Student: A tyrosine sits on a helix at this site, near glutamates and a nonpolar patch. The target is a DUF2513 domain-containing protein from Clostridia, and the binder is a nanobody.

Target sequence: MNVNEKIISTKTELLETIKQGVNILDYIKDERDIDFVTNAIVIEKNDEDSYYEETAEIVFKSILYYVLFTDGETKTLNRCKEIAKYGINGIDGINKIRDLVANEERANILFKPVEIASEATAKAVFEKLNERLSKI

Starting binder: DVQLVESGGGLVQPGGSLRLSCAASESIIRFYSLAWYRQGPGEQRELVAVISRDGTTTYADSVKGRFTISRDNAKNMVYLLMSNLRPEDTAVYYCNRRDGEPWGQGTQVTVSS

Predicted complex (target, then binder):
Amino acid sequence: MNVNEKIISTKTELLETIKQGVNILDYIKDERDIDFVTNAIVIEKNDEDSYYEETAEIVFKSILYYVLFTDGETKTLNRCKEIAKYGINGIDGINKIRDLVANEERANILFKPVEIASEATAKAVFEKLNERLSKI
Amino acid sequence: DVQLVESGGGLVQPGGSLRLSCAASESIIRFYSLAWYRQGPGEQRELVAVISRDGTTTYADSVKGRFTISRDNAKNMVYLLMSNLRPEDTAVYYCNRRDGEPWGQGTQVTVSS
Repeated sequence: MNVNEKIISTKTELLETIKQGVNILDYIKDERDIDFVTNAIVIEKNDEDSYYEETAEIVFKSILYYVLFTDGETKTLNRCKEIAKYGINGIDGINKIRDLVANEERANILFKPVEIASEATAKAVFEKLNERLSKI
Repeated sequence: DVQLVESGGGLVQPGGSLRLSCAASESIIRFYSLAWYRQGPGEQRELVAVISRDGTTTYADSVKGRFTISRDNAKNMVYLLMSNLRPEDTAVYYCNRRDGEPWGQGTQVTVSS
């Protein structure tokens, strides 16, 4: 991922760039950059949470596609965090996210795993996601 | 609805081989790491092998070098090739996402002379 002519290729480098106040969404150029950002933020080396962690990454990717490719949206990481917080408030919050992502094709496809999960499972996924987003 | 269907189990002699198959929906195969688990009589279900979304594989120490996990995205299948089977490999084998639900029925593998 290229940020101001510097190649950012590790989680540590990405997190430092975010802490410096850079809007990293401005520098996303392709799907590889999206995959790098979502993996670096959400995935930790603890394999014990693989399902919840992978679903949390997929949901974050859904939100990121929505924010990046929807006209009129605020293209910031803080906007992504705001949307992710809707999901910890039960089915009404999860439905609000679903309605937002429905009109962006890739975001809609990526939201499917949490949409078909039980409410309790979906809430646990969003709790994982929001825990990871709170660190940035 | 998510469906996971295991097959290919059977009775085999020590030293023998079997290939287990797991059919899953495209959404499972495309978006998740997948794993084989096993549960022997009176035991807890244990992780046997993992194939990550990027194709990286990992194995429990007890099966390393004898078992191979693989994935065929075109057929929506995951496989476990088991070689040099031992009586202690006797178990019901399950495939799933890591810590996902629901579980399938499993497929019985019995290794006995």

Tutor: That tyrosine is the target's Y51, numbering each chain sequentially rather than by an antibody scheme. All structures and outcomes here are computed, not measured.

Student: Does the first trial, F31->N + Y32->G + R53->M, damage binding?

Tutor: It does; predicted binding suffers. In the baseline, our best design so far, CDR1's F31 rests on target I58 and L110. Binder Y32 lies against target Y51, E54, T55, I58 and P113, hydrogen-bonding to T55, while CDR2's R53 forms salt bridges with target E54 and E57. With the rings and charge removed together, no reliable pose emerges.

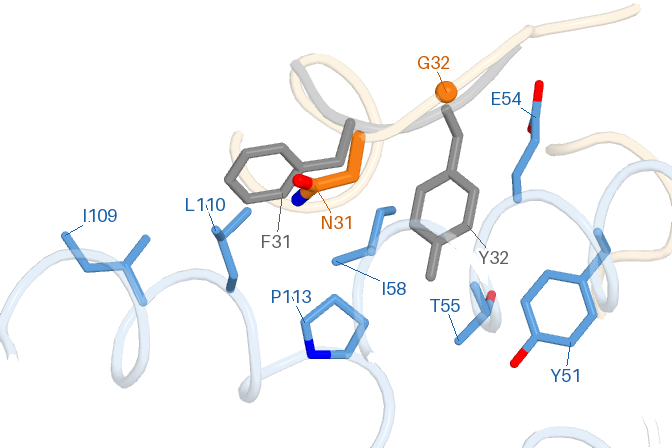
Binder Y32->G and F31->N on the earlier pose, with old side chains gray, new ones orange and target residues, including Y51, T55 and I58, blue. In every panel, a dashed line is a polar contact in that particular model; the text follows the consensus of the predictions, so the two can differ.

Student: Does F31->I + R53->E + R97->Y weaken the interaction?

Tutor: Yes, it weakens the modelled interaction. The variant cannot be placed with confidence. Glutamate at binder position 53 would face target E54 and E57, so repulsion is plausible. But F31 changes too, as does CDR3's R97, which leans on target Y51 in the baseline.

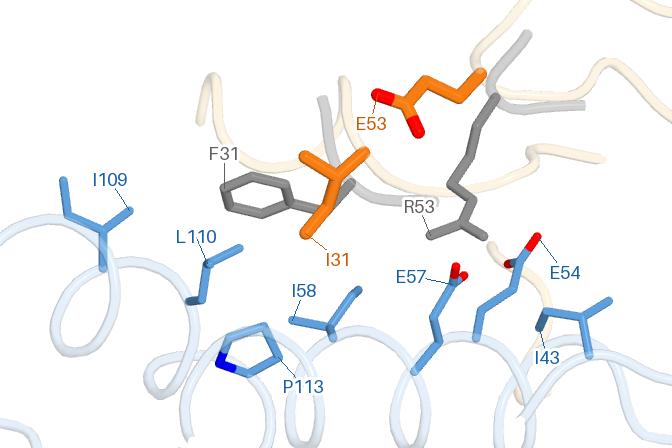
Binder F31->I and R53->E on the earlier pose, with target E54, E57, I58 and L110.

Student: Is R98->F something I'd regret ordering, binding-wise?

Tutor: Not really; predicted binding is about unchanged, and the baseline stays. CDR3's R98 touches target S50 and shares a backbone hydrogen bond with Y51. Phenylalanine instead meets target E54, I58 and P113 in a different pose, perhaps trading one set of contacts for another.

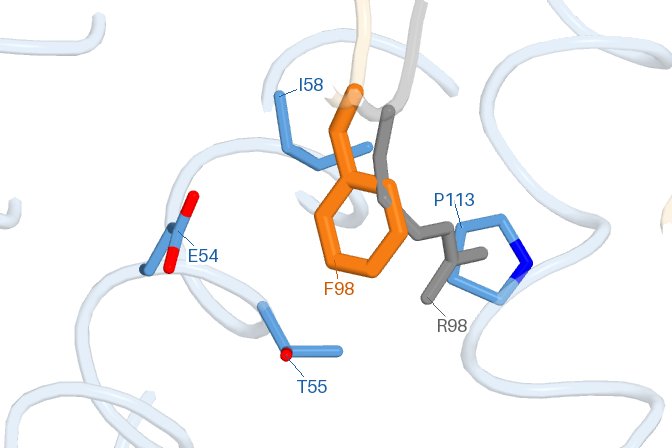
Binder R98->F, with the old binder laid onto the new pose, beside target E54, I58 and P113.

Student: After F31->V, how well does this binder bind?

Tutor: Less well, by prediction, and its pose is uncertain. Valine is still nonpolar, but its short, branched side chain may not cover target I58 and L110 as the ring does.

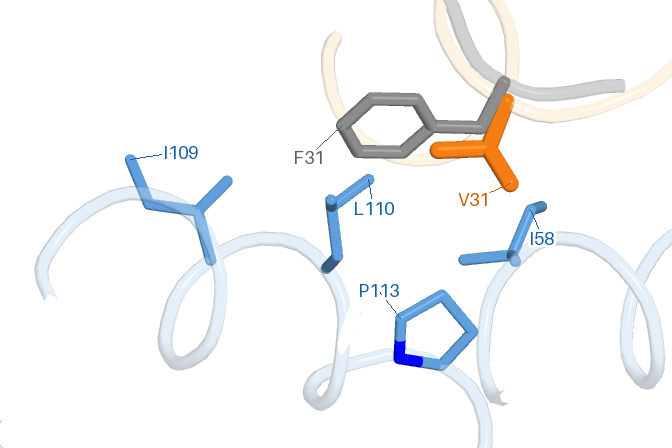
Binder F31->V on the earlier pose, with target I58, L110 and P113.

Student: Does D99->G + G100->A show enhanced affinity over the baseline?

Tutor: Yes, predicted affinity is enhanced, and this becomes the baseline. In CDR3, D99 only grazes target E48 and Y51, and G100 grazes Y51. Afterwards, binder G99 has no lasting contact, while A100 settles against target Y51. The added methyl may help, as may removing an acid near target E48.

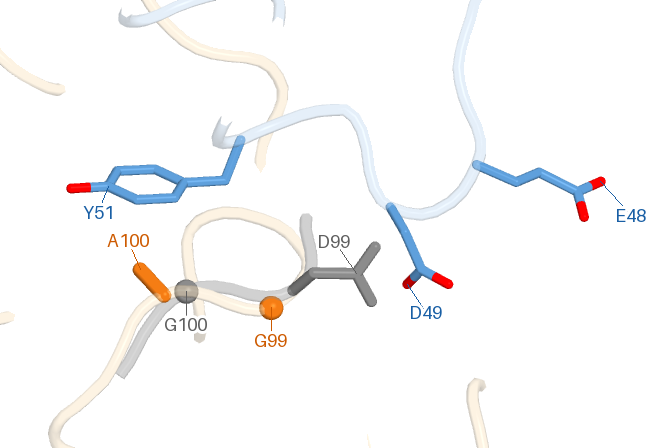
Binder D99->G and G100->A, with target E48, D49 and Y51.

Student: Does F31->R + Y32->V + R98->Q gain or lose affinity?

Tutor: It loses a great deal of predicted affinity. In this baseline, binder F31 and Y32 both cover target I58, while binder R98 only skims target D47 through Y51. The variant has no dependable pose. Losing the rings and the hydrogen bond to target T55 is a likely cause, though no edit is isolated.

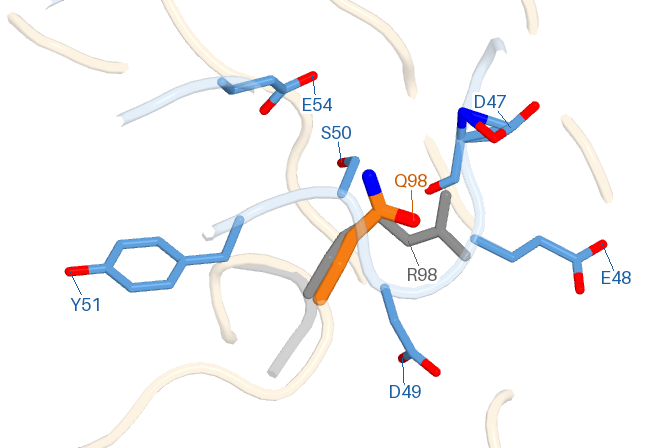
Binder R98->Q on the earlier pose, with target D47 through Y51.

Student: Does S33->D + A100->S damage binding?

Tutor: It does; computed binding suffers badly. CDR1's S33 hydrogen-bonds to target E54 through both backbone and side chain, so aspartate would put acid against acid. Serine at binder position 100 also brings a polar group to target Y51. Either could matter, but there is no trustworthy pose to check.

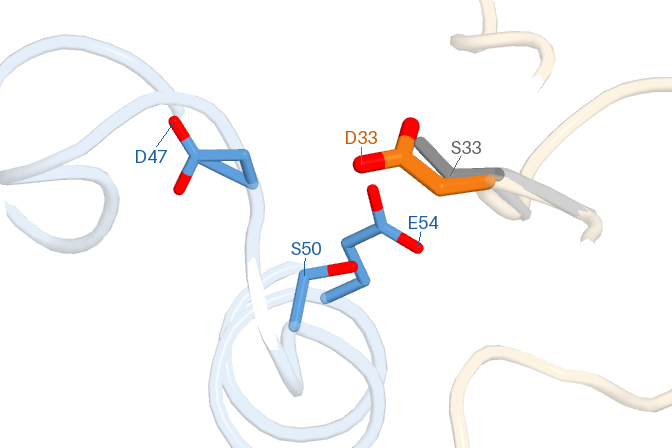
Binder S33->D on the earlier pose, with target D47, S50 and E54.

Student: Does R30->P weaken the interaction?

Tutor: No, the modelled interaction tightens greatly, and the edit is kept. Neither residue at this CDR1 position holds a contact with the target. Elsewhere, binder E26 now reaches target I116, and binder F31 reaches target P113. Proline restricts the backbone, so it may favor a loop shape that presents its neighbors well.

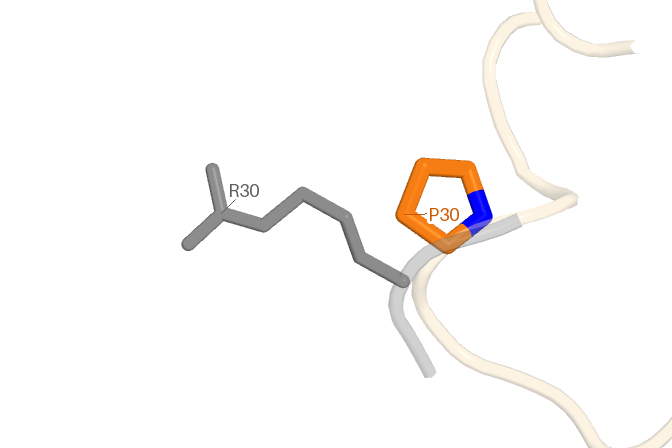
Binder R30->P, with no target residue close enough to draw.

Student: Would I regret ordering E26->D + F31->P + G99->S?

Tutor: Probably; predicted binding gets far worse. The baseline has binder E26 on target I116, binder F31 on target I58 and P113, and binder G99 brushing target Y51 and Y52. The variant finds no convincing pose. Consecutive prolines might distort CDR1 besides costing it a ring, but the other edits may contribute.

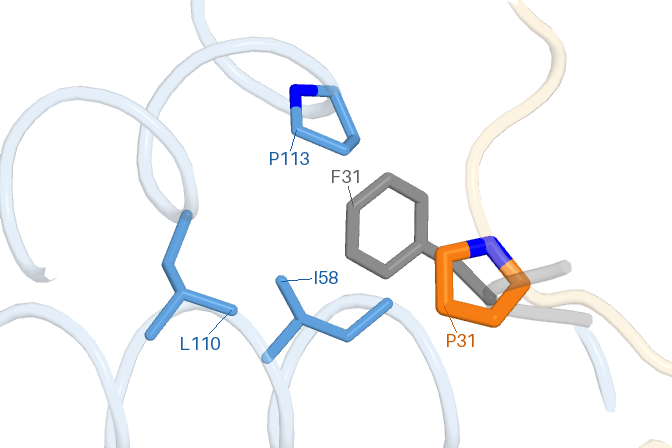
Binder F31->P on the earlier pose, with target I58, L110 and P113.

Student: After R53->N + A100->R, how well does it bind?

Tutor: Far less well, the predictions say, with no settled pose. Neutral asparagine cannot replace the salt bridges to target E54 and E57, and arginine may crowd the spot where alanine meets target Y51. This trial cannot separate those effects.

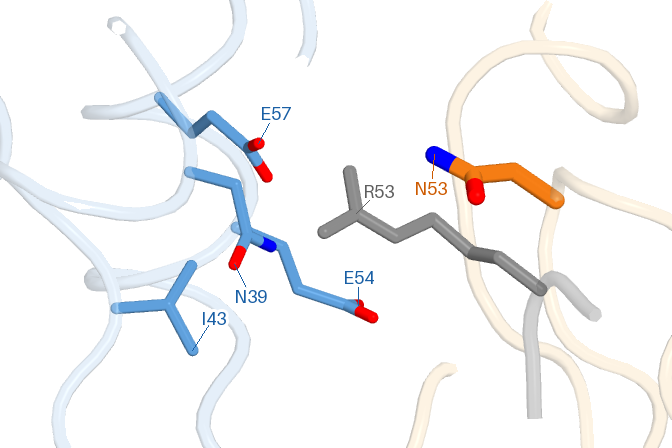
Binder R53->N, with target N39, I43, E54 and E57.

Student: Does F31->L + L34->M + R98->K show enhanced affinity?

Tutor: Yes, computed affinity is enhanced, and all three edits carry forward. Binder L31 keeps target I58 but loses P113. Binder K98 keeps the backbone bond to target Y51 but loses the packing against S50. CDR1's position 34 has no stable contact before or after, and binder V2 leaves target I116. The contacts don't explain this gain.

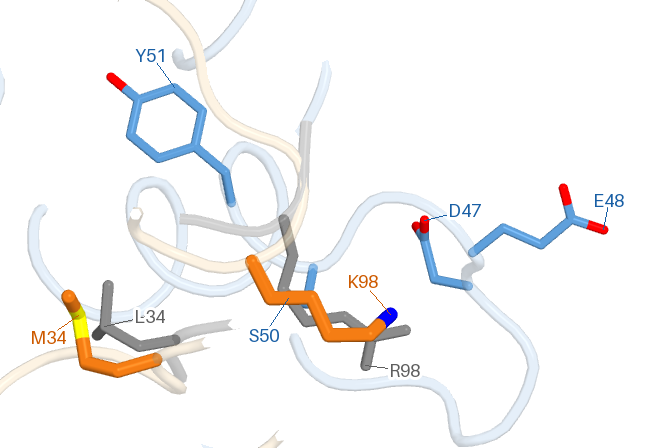
Binder R98->K and L34->M, with target D47, E48, S50 and Y51.

Student: Does Y32->K gain or lose affinity against that baseline?

Tutor: It loses heavily in predicted affinity. The binder's tyrosine spans target Y51, E54, T55 and I58 and hydrogen-bonds to T55. Lysine merely brushes E54, and the pose changes. Apparently a complementary charge cannot substitute for a broad ring with a hydroxyl.

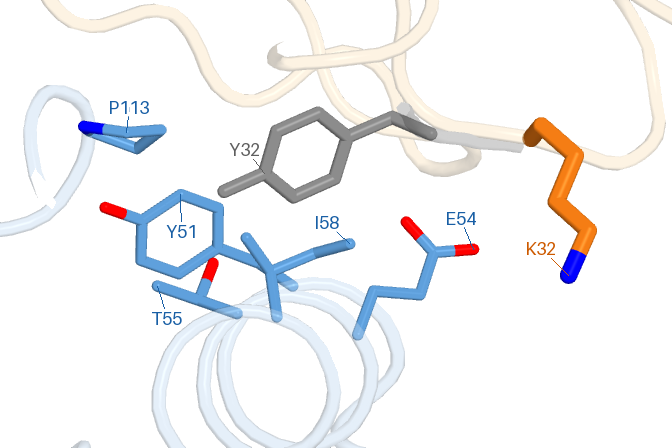
Binder Y32->K, with target Y51, E54, T55, I58 and P113.

Student: Does L31->I + D54->K + K98->R damage binding?

Tutor: It does; predicted binding suffers severely. Yet binder I31 still meets target I58, and CDR2's position 54 has no persistent contact either way. Binder R98 even adds packing against target E48 and S50 and a backbone bond to S50, while binder V2 regains target I116. The contacts leave this loss unexplained; more of them need not mean a better design.

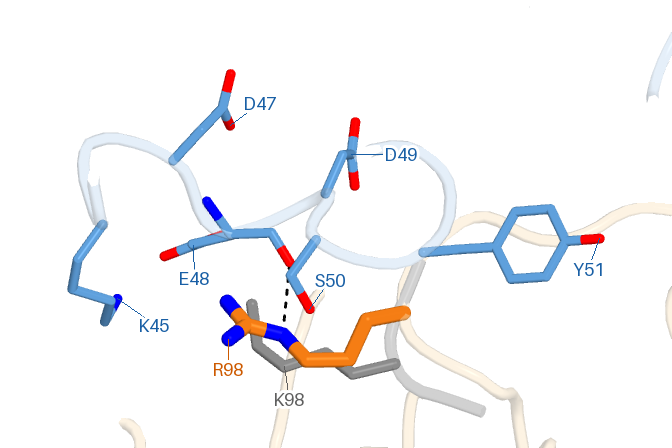
Binder K98->R, with target E48, S50 and Y51.

Student: Does L31->P + S33->L + K98->P weaken the interaction?

Tutor: Yes, it weakens the computed interaction. In a changed pose, binder P31 leaves target I58 and only grazes E54. Binder L33 lies against target E54 and I58, keeping the backbone bond to E54 but not the side-chain one. Binder P98 moves to target I58 and P113. Proline has no backbone NH, which may explain the lost bond to target Y51.

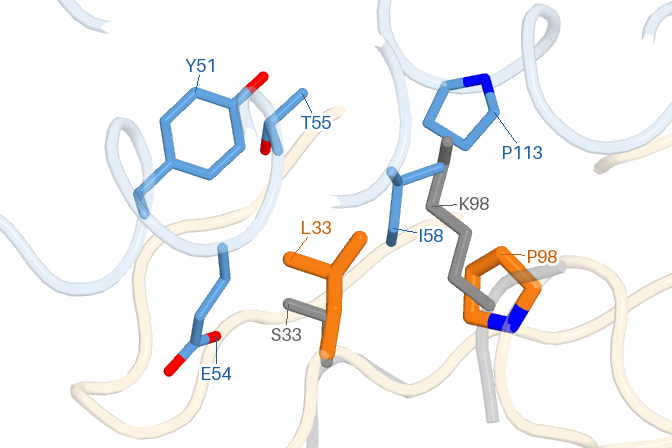
Binder S33->L and K98->P, with the old binder laid onto the new pose, beside target Y51, E54, I58 and P113.

Student: Is L31->R an order I'd regret?

Tutor: Probably; expected binding gets much worse. Leucine rests on target I58, whereas arginine holds no contact and the pose shifts. A charged side chain seems poorly suited to this nonpolar patch.

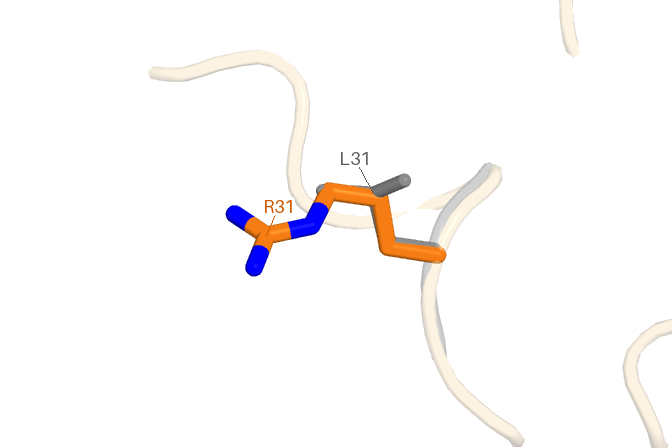
Binder L31->R, with the old binder laid onto the new pose and no target residue close enough to draw.

Student: After E26->D + I29->L + S33->T, how well does it bind?

Tutor: Better than before, by prediction, so these CDR1 edits join the baseline. Binder D26 stays on target I116 and adds a salt bridge to K112. Binder T33 preserves serine's hydrogen bonds to target E54, and binder position 29 still makes no steady contact. The framework's D1 gains contact with target A117. The salt bridge may help, but no variant isolates it.

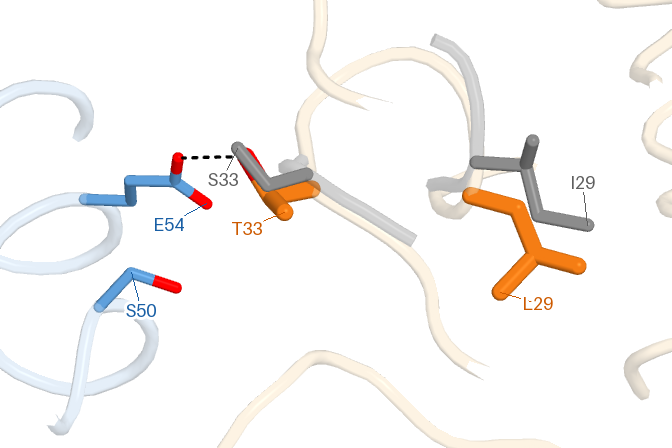
Binder S33->T and I29->L, with target S50 and E54.

Student: Which design is best overall?

Tutor: That one, with a confident modelled interface and far better predicted binding than the start. It carries E26->D + I29->L + R30->P + F31->L + S33->T + L34->M + R98->K + D99->G + G100->A.

Final binder: DVQLVESGGGLVQPGGSLRLSCAASDSILPLYTMAWYRQGPGEQRELVAVISRDGTTTYADSVKGRFTISRDNAKNMVYLLMSNLRPEDTAVYYCNRKGAEPWGQGTQVTVSS

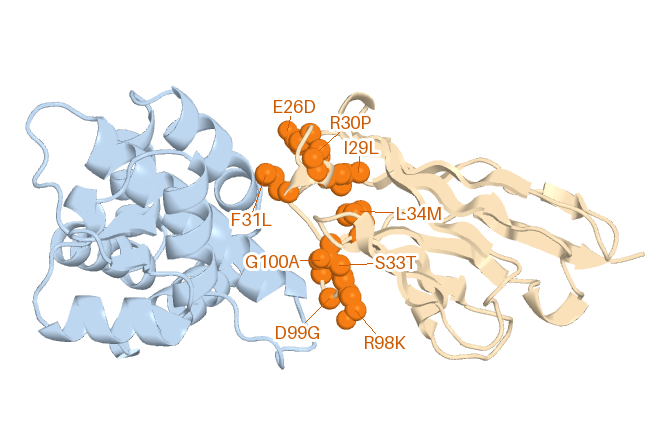
The whole final complex, with the target pale blue, the binder pale orange and side chains that differ from the start as orange spheres.

Student: So what does this target want from a binder?

Tutor: In CDR1, the predictions favor tyrosine at 32 across the target's Y51 to I58 stretch, leucine or phenylalanine at 31 against target I58, and serine or threonine at 33 for target E54. They favor proline at 30, probably for loop shape, and the best design pairs binder D26 with target K112 and I116.

That design also keeps binder R53 facing target E54 and E57. Around target Y51, it uses binder R97, the backbone of K98 and a small alanine at 100.

The predictions argue against arginine or valine at binder position 31 and lysine at 32. Less certainly, since those edits come in groups, they disfavor proline at 31, acids facing target E54, losing the positive charge at 53, and polar or bulky side chains at 100.